# A minibinder against a transthyretin-like protein from Thalassophryne amazonica

Target, a transthyretin-like protein or possibly one domain of it: MVRTRNVFILQDAHGDPDTHCPLTVKILDAVKGTPAASVALKVSRKGADGEWTQITKGVTDTTGEVHNLVTEEAFTTGVYRVWFDTKTYWKNAGSTPFYEGADVVFEAHAEGHRHYTIALLISPFSYTTTTLFYETQH

Starting binder, 65 residues: SIEELIIEFHAKYSNGIEMSLRIDFNKGTIIFKANKPITLEDFEFFLKGFKEDLKYHIKEIEKYL

Backbone model:
């Protein structure tokens, strides 16, 4: 069996922090086949007036993720938008991208404490998003 | 274990084609949408993207198995 122990050595203690994150993201560079690091992102929630209010922001690490992006307390029932600055990523990589950015809009429900996992696969001229909505049982 | 699962995949391409796939394992439904007519080649490319995205989601789900 081949497992990469070093990627989780610091997190194998009790209380894995990612198991308590209601919203996780993973960004992949489709050209290189690697995680997309240093991609800025913003998470916004739709207010009663229909306007987007930013609740947090982050920048992806070398694994293409932002750890501890939001807390369960902050992630209440509502409509959310996650915007990714993919244009800056491609410009820094020397490519001319087609899109100004990528976004994912979804409705979160606090009942059941569902997990939301967004995978974003980017290229200069296309992108895909996959969102999983799931509930775990222990 | 995973009790409930919904997968929602969206693809946007520079030629203006947008496709989506929603799989609701709770209801047992699959819904595919495209914003304009597509070719088989467009659909195949869409599925390849879905396959790559799924590989990462499978790794996330494996944490709970």

The site centres on the target strand running from S126 to Y134. The binder's first strand pairs with it through backbone hydrogen bonds, and the pairing continues into the loops at either end, reaching target F125 and Q137. The binder's helix lies across the adjoining sheet, over target T117, A119, T130 and L132, and extends to target K26.

All structures and outcomes here are computed rather than measured, with each mutation's effect inferred from how a structure prediction rates the interface. Each candidate is made from the best design so far and compared with it.

## The helix face and the paired strand

The first candidate, I61->L, leaves predicted affinity essentially unchanged. Binder I61 sits late in the helix and rests against target L132, and leucine does the same. The two side chains are equal in size and both hydrophobic, so this contact seems indifferent to where the branch falls. The starting design stays in place.

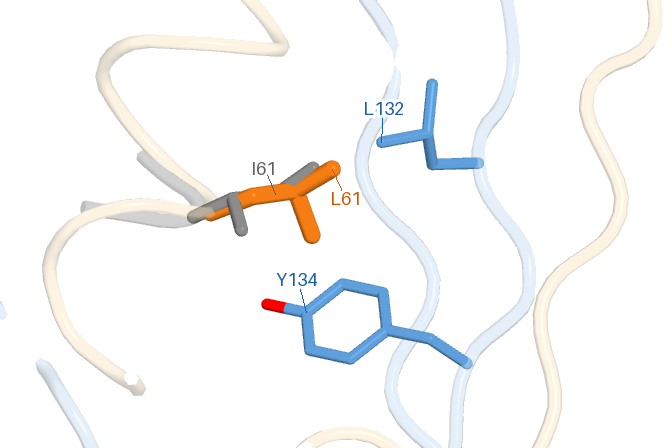
I61->L beside target L132 and Y134, with the old side chain in gray, the new one in orange and target residues in blue. In every panel, a dashed line is a polar contact in that particular model; only those that persist from model to model count as bonds in the text.

With E8->D/H57->W, predicted affinity decreases. Binder E8, in the first strand, pairs its backbone with target T131 and lies against F133. Binder H57, on the helix, covers target T117, I118, A119, T130 and L132 and hydrogen-bonds to the T130 backbone. The model cannot place this candidate reliably, so there are no new contacts to inspect. Tryptophan may be too bulky here, and aspartate is a poor strand former, but the two effects cannot be separated.

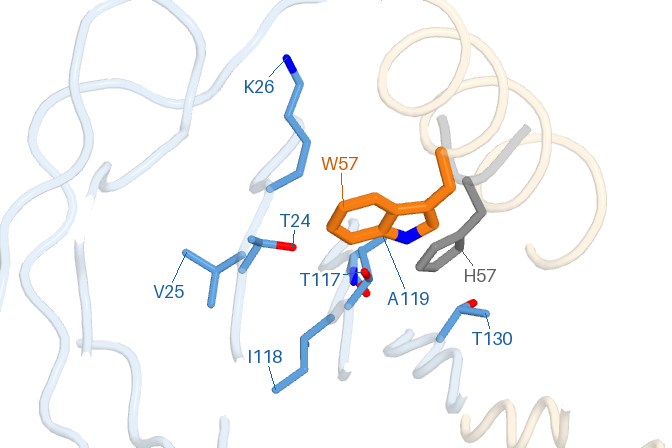
H57->W, superposed on the earlier pose, near target K26, T117, I118, A119 and T130.

F9->L/Y56->L gives a predicted loss. Binder F9 lies on the strand against target T128 and T130, while Y56 reaches from the helix to target K26. Both rings give way to a smaller aliphatic group, and the docking becomes uncertain. Reduced surface coverage is plausible, though either mutation could be responsible. Neither is kept.

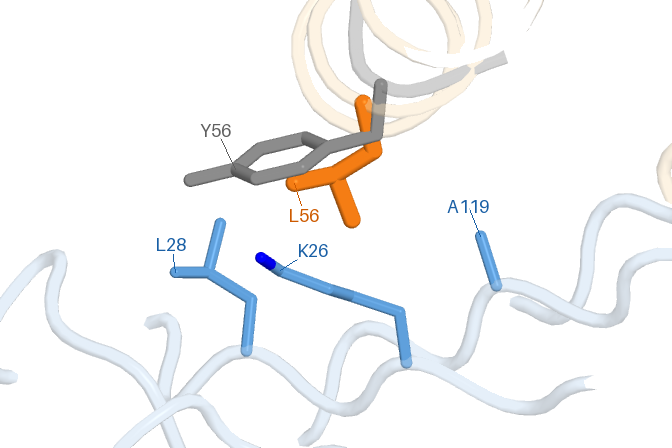
Y56->L with target K26, L28 and A119.

H57->N, on its own, also decreases predicted affinity. Asparagine can mimic some of histidine's hydrogen bonding, but it is smaller and offers little nonpolar surface to target A119 and L132. With no dependable pose, I can only infer that this helix position needs to fill space against the sheet.

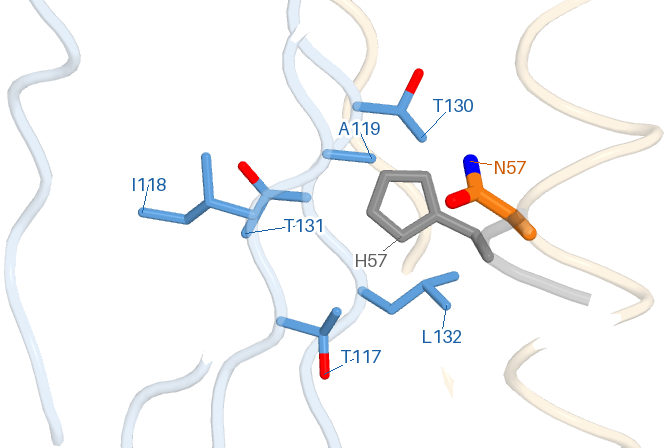
H57->N among target T117, I118, A119, T130 and L132.

For Y56->E/H57->A, the result is a predicted loss. Glutamate could in principle pair with target K26, but it replaces the ring that lay against that lysine, while alanine removes most of the neighbouring side chain. The helix probably has too little left to lay on the sheet, although the unsettled model cannot show which mutation matters more.

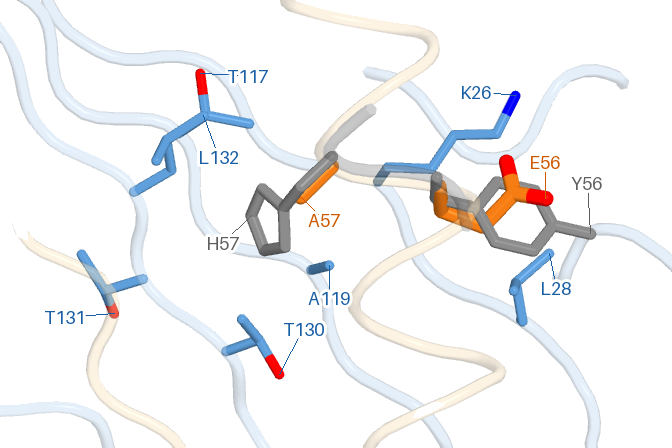
Y56->E/H57->A facing target K26, T117, A119, T130 and L132.

Predicted affinity decreases with K12->L. Binder K12, near the end of the first strand, pairs with the backbone of target Y127, makes a further hydrogen bond to that residue and lies along it. Leucine could keep the backbone pairing but has no polar tip. No trustworthy pose emerges, so the idea that Y127 suits a long chain with a polar end remains an inference.

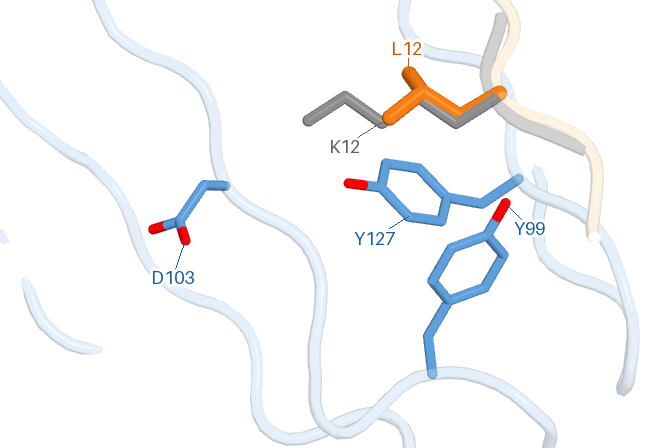
K12->L near target Y99, D103 and Y127.

S1->T/H57->I is a predicted loss as well. Binder S1, at the N-terminus, meets target Q137 through the backbone, which threonine should also allow. Isoleucine branches close to the backbone and may sit awkwardly in the helix where H57 covered the sheet. That makes it my likelier suspect, but the mutations come together and the binder's placement is unresolved. The starting design remains the best so far.

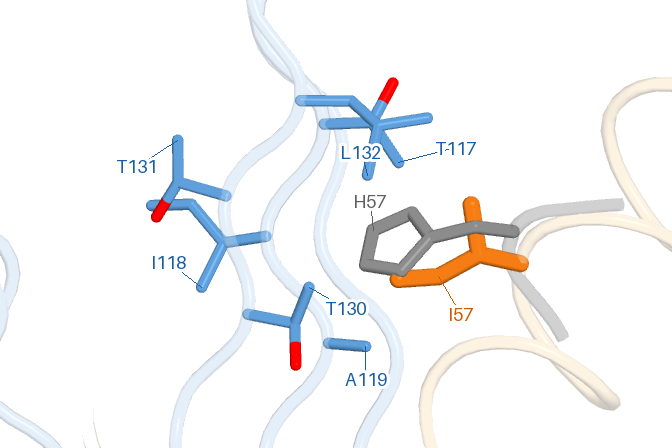
H57->I, superposed on the earlier pose, with target T117, A119, T130 and L132.

## From the N-terminal loop along the strand

E4->K increases predicted affinity. In the N-terminal loop, binder E4 forms a salt bridge with target R114, but its backbone bond to target E135 comes with the two like charges close together. Lysine gives up the R114 bridge, lies against E135 and makes a hydrogen bond involving the backbone with target H113. Farther off, binder D53 picks up contact with target L121. Relieving the repulsion seems to be worth more than the lost bridge, and K4 is carried forward.

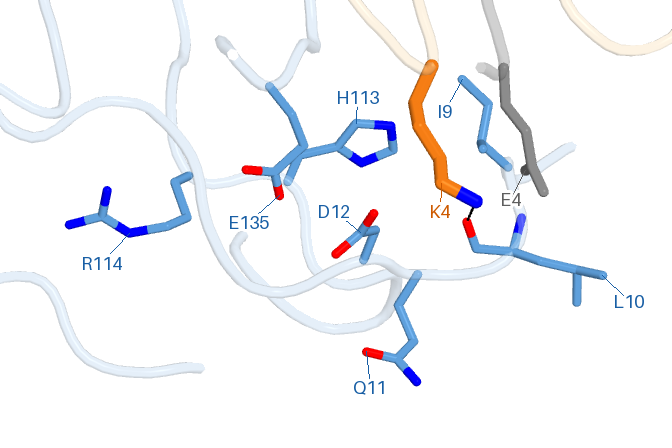
E4->K with target H113, R114 and E135.

E8->R/A11->Y produces a large predicted loss. Both positions are in the paired strand, where binder E8 lies against target F133 and A11 against target T128. Tyrosine is far larger than alanine and could prise the strands apart, while arginine reverses the charge at position 8. The model finds no convincing arrangement, leaving both explanations open, and the pair is dropped.

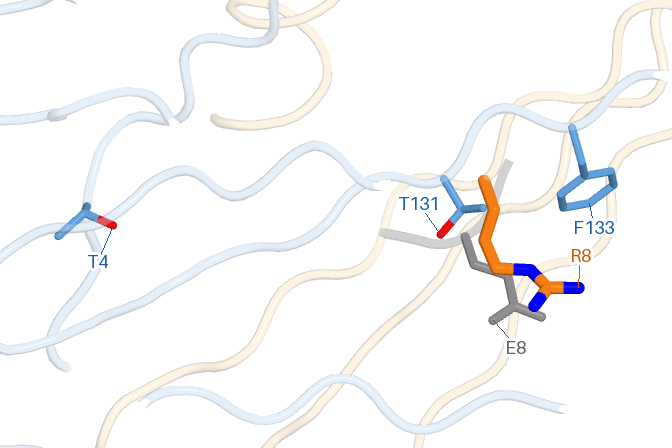
E8->R beside target T131 and F133.

With H10->F, predicted affinity decreases. The only steady contact of binder H10 is its backbone pairing with target T129, which phenylalanine ought to preserve. Even so, the pose becomes unreliable. The contacts do not explain this result, and histidine stays.

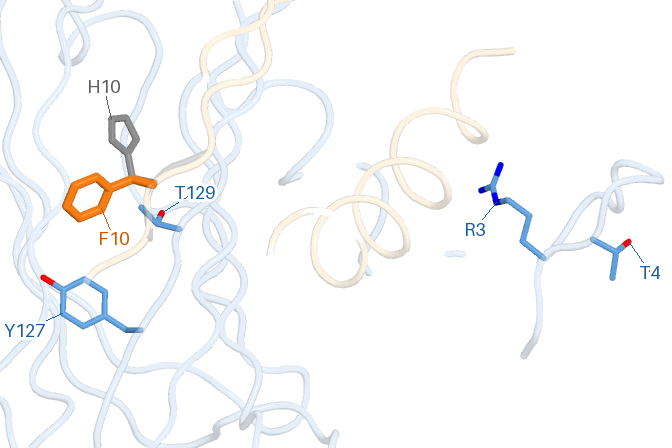
H10->F near target R3, T4, Y127 and T129.

F9->H/L65->Q brings a predicted gain. Binder F9 simply rests on target T128 and T130, whereas histidine keeps the T128 contact and hydrogen-bonds to T130. Threonine presents a hydroxyl as well as a methyl, so a polar ring is a reasonable match. Position 65, the binder's C-terminus, has no lasting contact with the target as either residue, and binder D53 loses its contact with target L121. The new hydrogen bond is the tempting explanation, but this candidate alone cannot assign the credit. Both mutations join K4 in the best design so far.

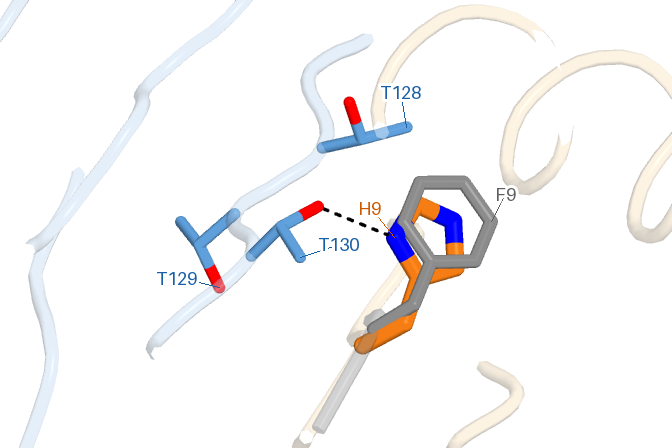
F9->H against target T128, T129 and T130.

S14->Y makes no real difference to predicted affinity. Binder S14, in the loop just beyond the strand, touches target F98 and F125 and pairs with the F125 backbone. Tyrosine keeps these contacts and finds no new partner. An extra ring beside two phenylalanines looks attractive, but backbone placement may be what counts here. Serine is retained.

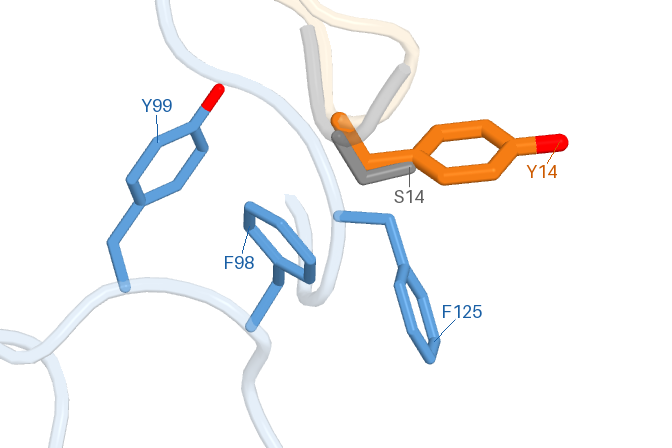
S14->Y with target F98, Y99 and F125.

## The helix over the sheet, and the C-terminus

Predicted affinity holds steady with H57->L. Leucine covers target T117, A119, T130 and L132 just as histidine does in this design, though it cannot hydrogen-bond to the T130 backbone. That bond therefore looks dispensable. Given the loss with asparagine, and the paired losses involving tryptophan, alanine and isoleucine, size and shape may matter most. Those candidates were built on the starting design, however, so the comparison is imperfect. H57 stays.

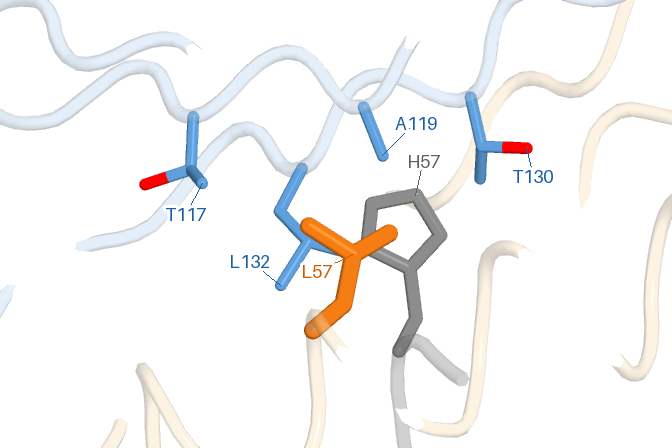
H57->L over target T117, A119, T130 and L132.

Q65->L, restoring the original C-terminal residue, leaves predicted affinity about where it was. Neither side chain settles against the target. Because this candidate keeps H9 without Q65, it separates the earlier pair and points to F9->H as the source of that gain. The best design so far keeps Q65.

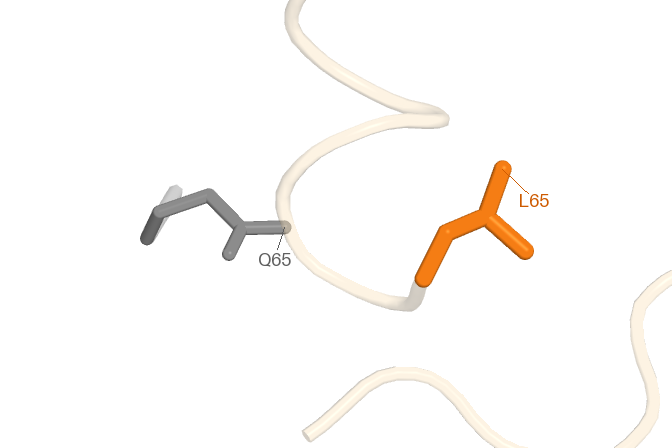
Q65->L, with the previous binder superposed on the new pose and no target residue close enough to draw.

D53->N gives a large predicted gain. From the helix, binder D53 hydrogen-bonds to target T128 and T130 and lies against T130. Asparagine keeps its hold on T130, adds contact with target A119, and hydrogen-bonds to the backbones of A119 and T128.

The two side chains have nearly the same shape, but aspartate can only accept hydrogen bonds, while an amide can also donate them to backbone carbonyls. A neutral group is also cheaper to remove from water. Both properties plausibly suit this uncharged patch of sheet, and N53 is carried forward.

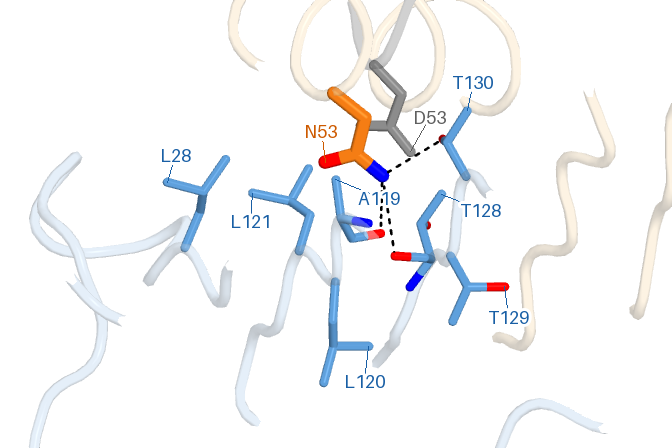
D53->N among target A119, L121, T128 and T130.

Y56->F has little effect on predicted affinity. In this design, binder Y56 reaches from the helix to target K26 and A119, and phenylalanine keeps only the K26 contact. The hydroxyl appears to add little, with the ring alone enough to lie against the lysine. Tyrosine remains.

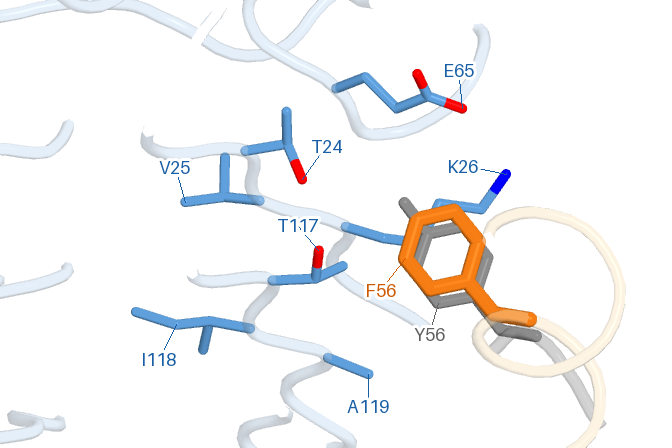
Y56->F near target K26, T117 and A119.

E8->I/Y56->F yields neither a predicted gain nor a loss. Isoleucine preserves the strand's backbone pairing with target T131 and its contact with F133, while F56 again rests on target K26. Since Y56->F is neutral alone, position 8 does not seem to need a negative charge, and a more hydrophobic partner for F133 brings no clear benefit. Neither mutation is kept.

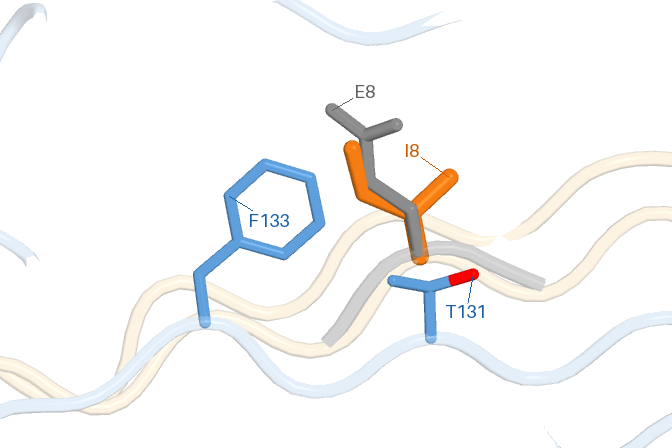
E8->I alongside target T131 and F133.

With E52->I/Y56->F, predicted affinity is again about level. Binder E52, on the helix, touches target L121, as does the isoleucine replacing it. F56 behaves as before, and binder E3 loses a hydrogen bond to target Q137. Glutamate's methylene groups may already give L121 what cover it can use. The best design so far is unchanged.

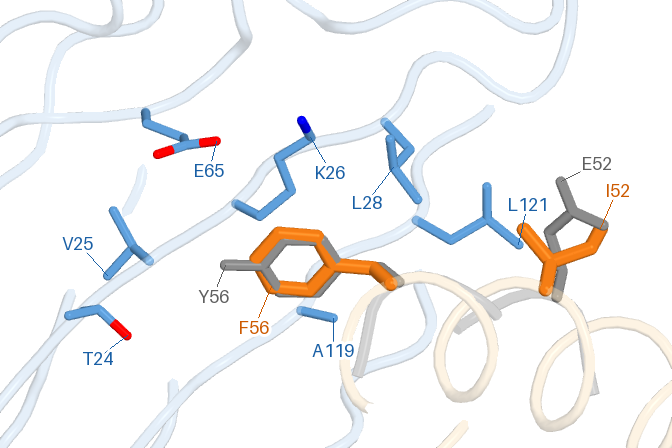
E52->I/Y56->F with target K26, L28, A119 and L121.

## The N-terminal loop

K4->E decreases predicted affinity. By now binder K4 forms a salt bridge with target E135, besides lying against it and hydrogen-bonding with H113. With glutamate restored, the binder takes a different pose, in which residue 4 pairs with and rests against target F133. The shift complicates the comparison, but the result agrees with the earlier gain from lysine and suggests that a negative charge is unwelcome beside E135. K4 is retained.

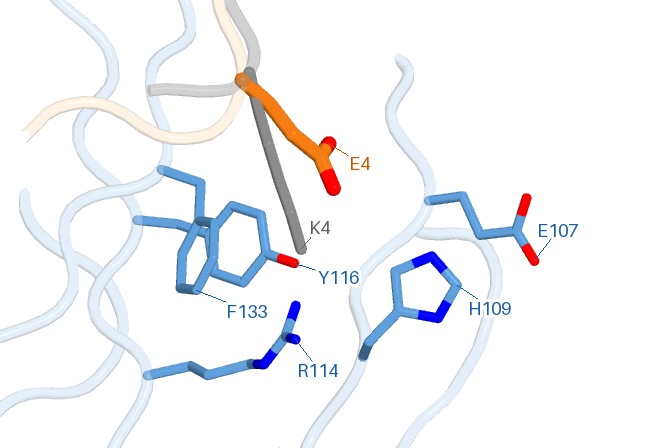
K4->E, with the previous binder superposed on the new pose, near target E107, H109, R114 and F133.

## The complete interface

The best design overall carries E4->K/F9->H/D53->N/L65->Q. It shows a large predicted gain over the start, and its interface is modelled with confidence.

Final binder: SIEKLIIEHHAKYSNGIEMSLRIDFNKGTIIFKANKPITLEDFEFFLKGFKENLKYHIKEIEKYQ

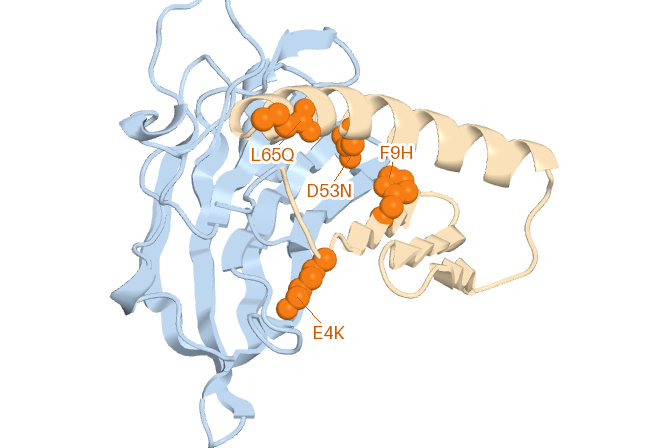
The final complex, with the target in pale blue, the binder in pale orange and side chains that differ from the start as orange spheres.

The predictions favor a binder that pairs its backbone along target F125 to Q137 and lays a helix over the neighbouring sheet. Around target A119, T128 and T130, they favor neutral hydrogen-bonding groups: above all asparagine at binder position 53, and histidine at 9. Beside target E135, they favor lysine at binder position 4.

On the helix, binder position 57 does best with a medium-sized side chain such as histidine or leucine. Either tyrosine or phenylalanine serves at 56 against target K26, and isoleucine or leucine at 61 against target L132. On the binder's strand, H10 and K12 are best left alone, while the swaps to isoleucine at 8 and 52, tyrosine at 14 and leucine at 65 offer no predicted benefit.

The predictions argue against acidic residues at binder positions 4 and 53, phenylalanine at 10, leucine at 12 and asparagine at 57. More tentatively, since the evidence comes from paired mutations, they also discourage bulk at 11, giving up the ring at 56, and a very large, very small or beta-branched residue at 57.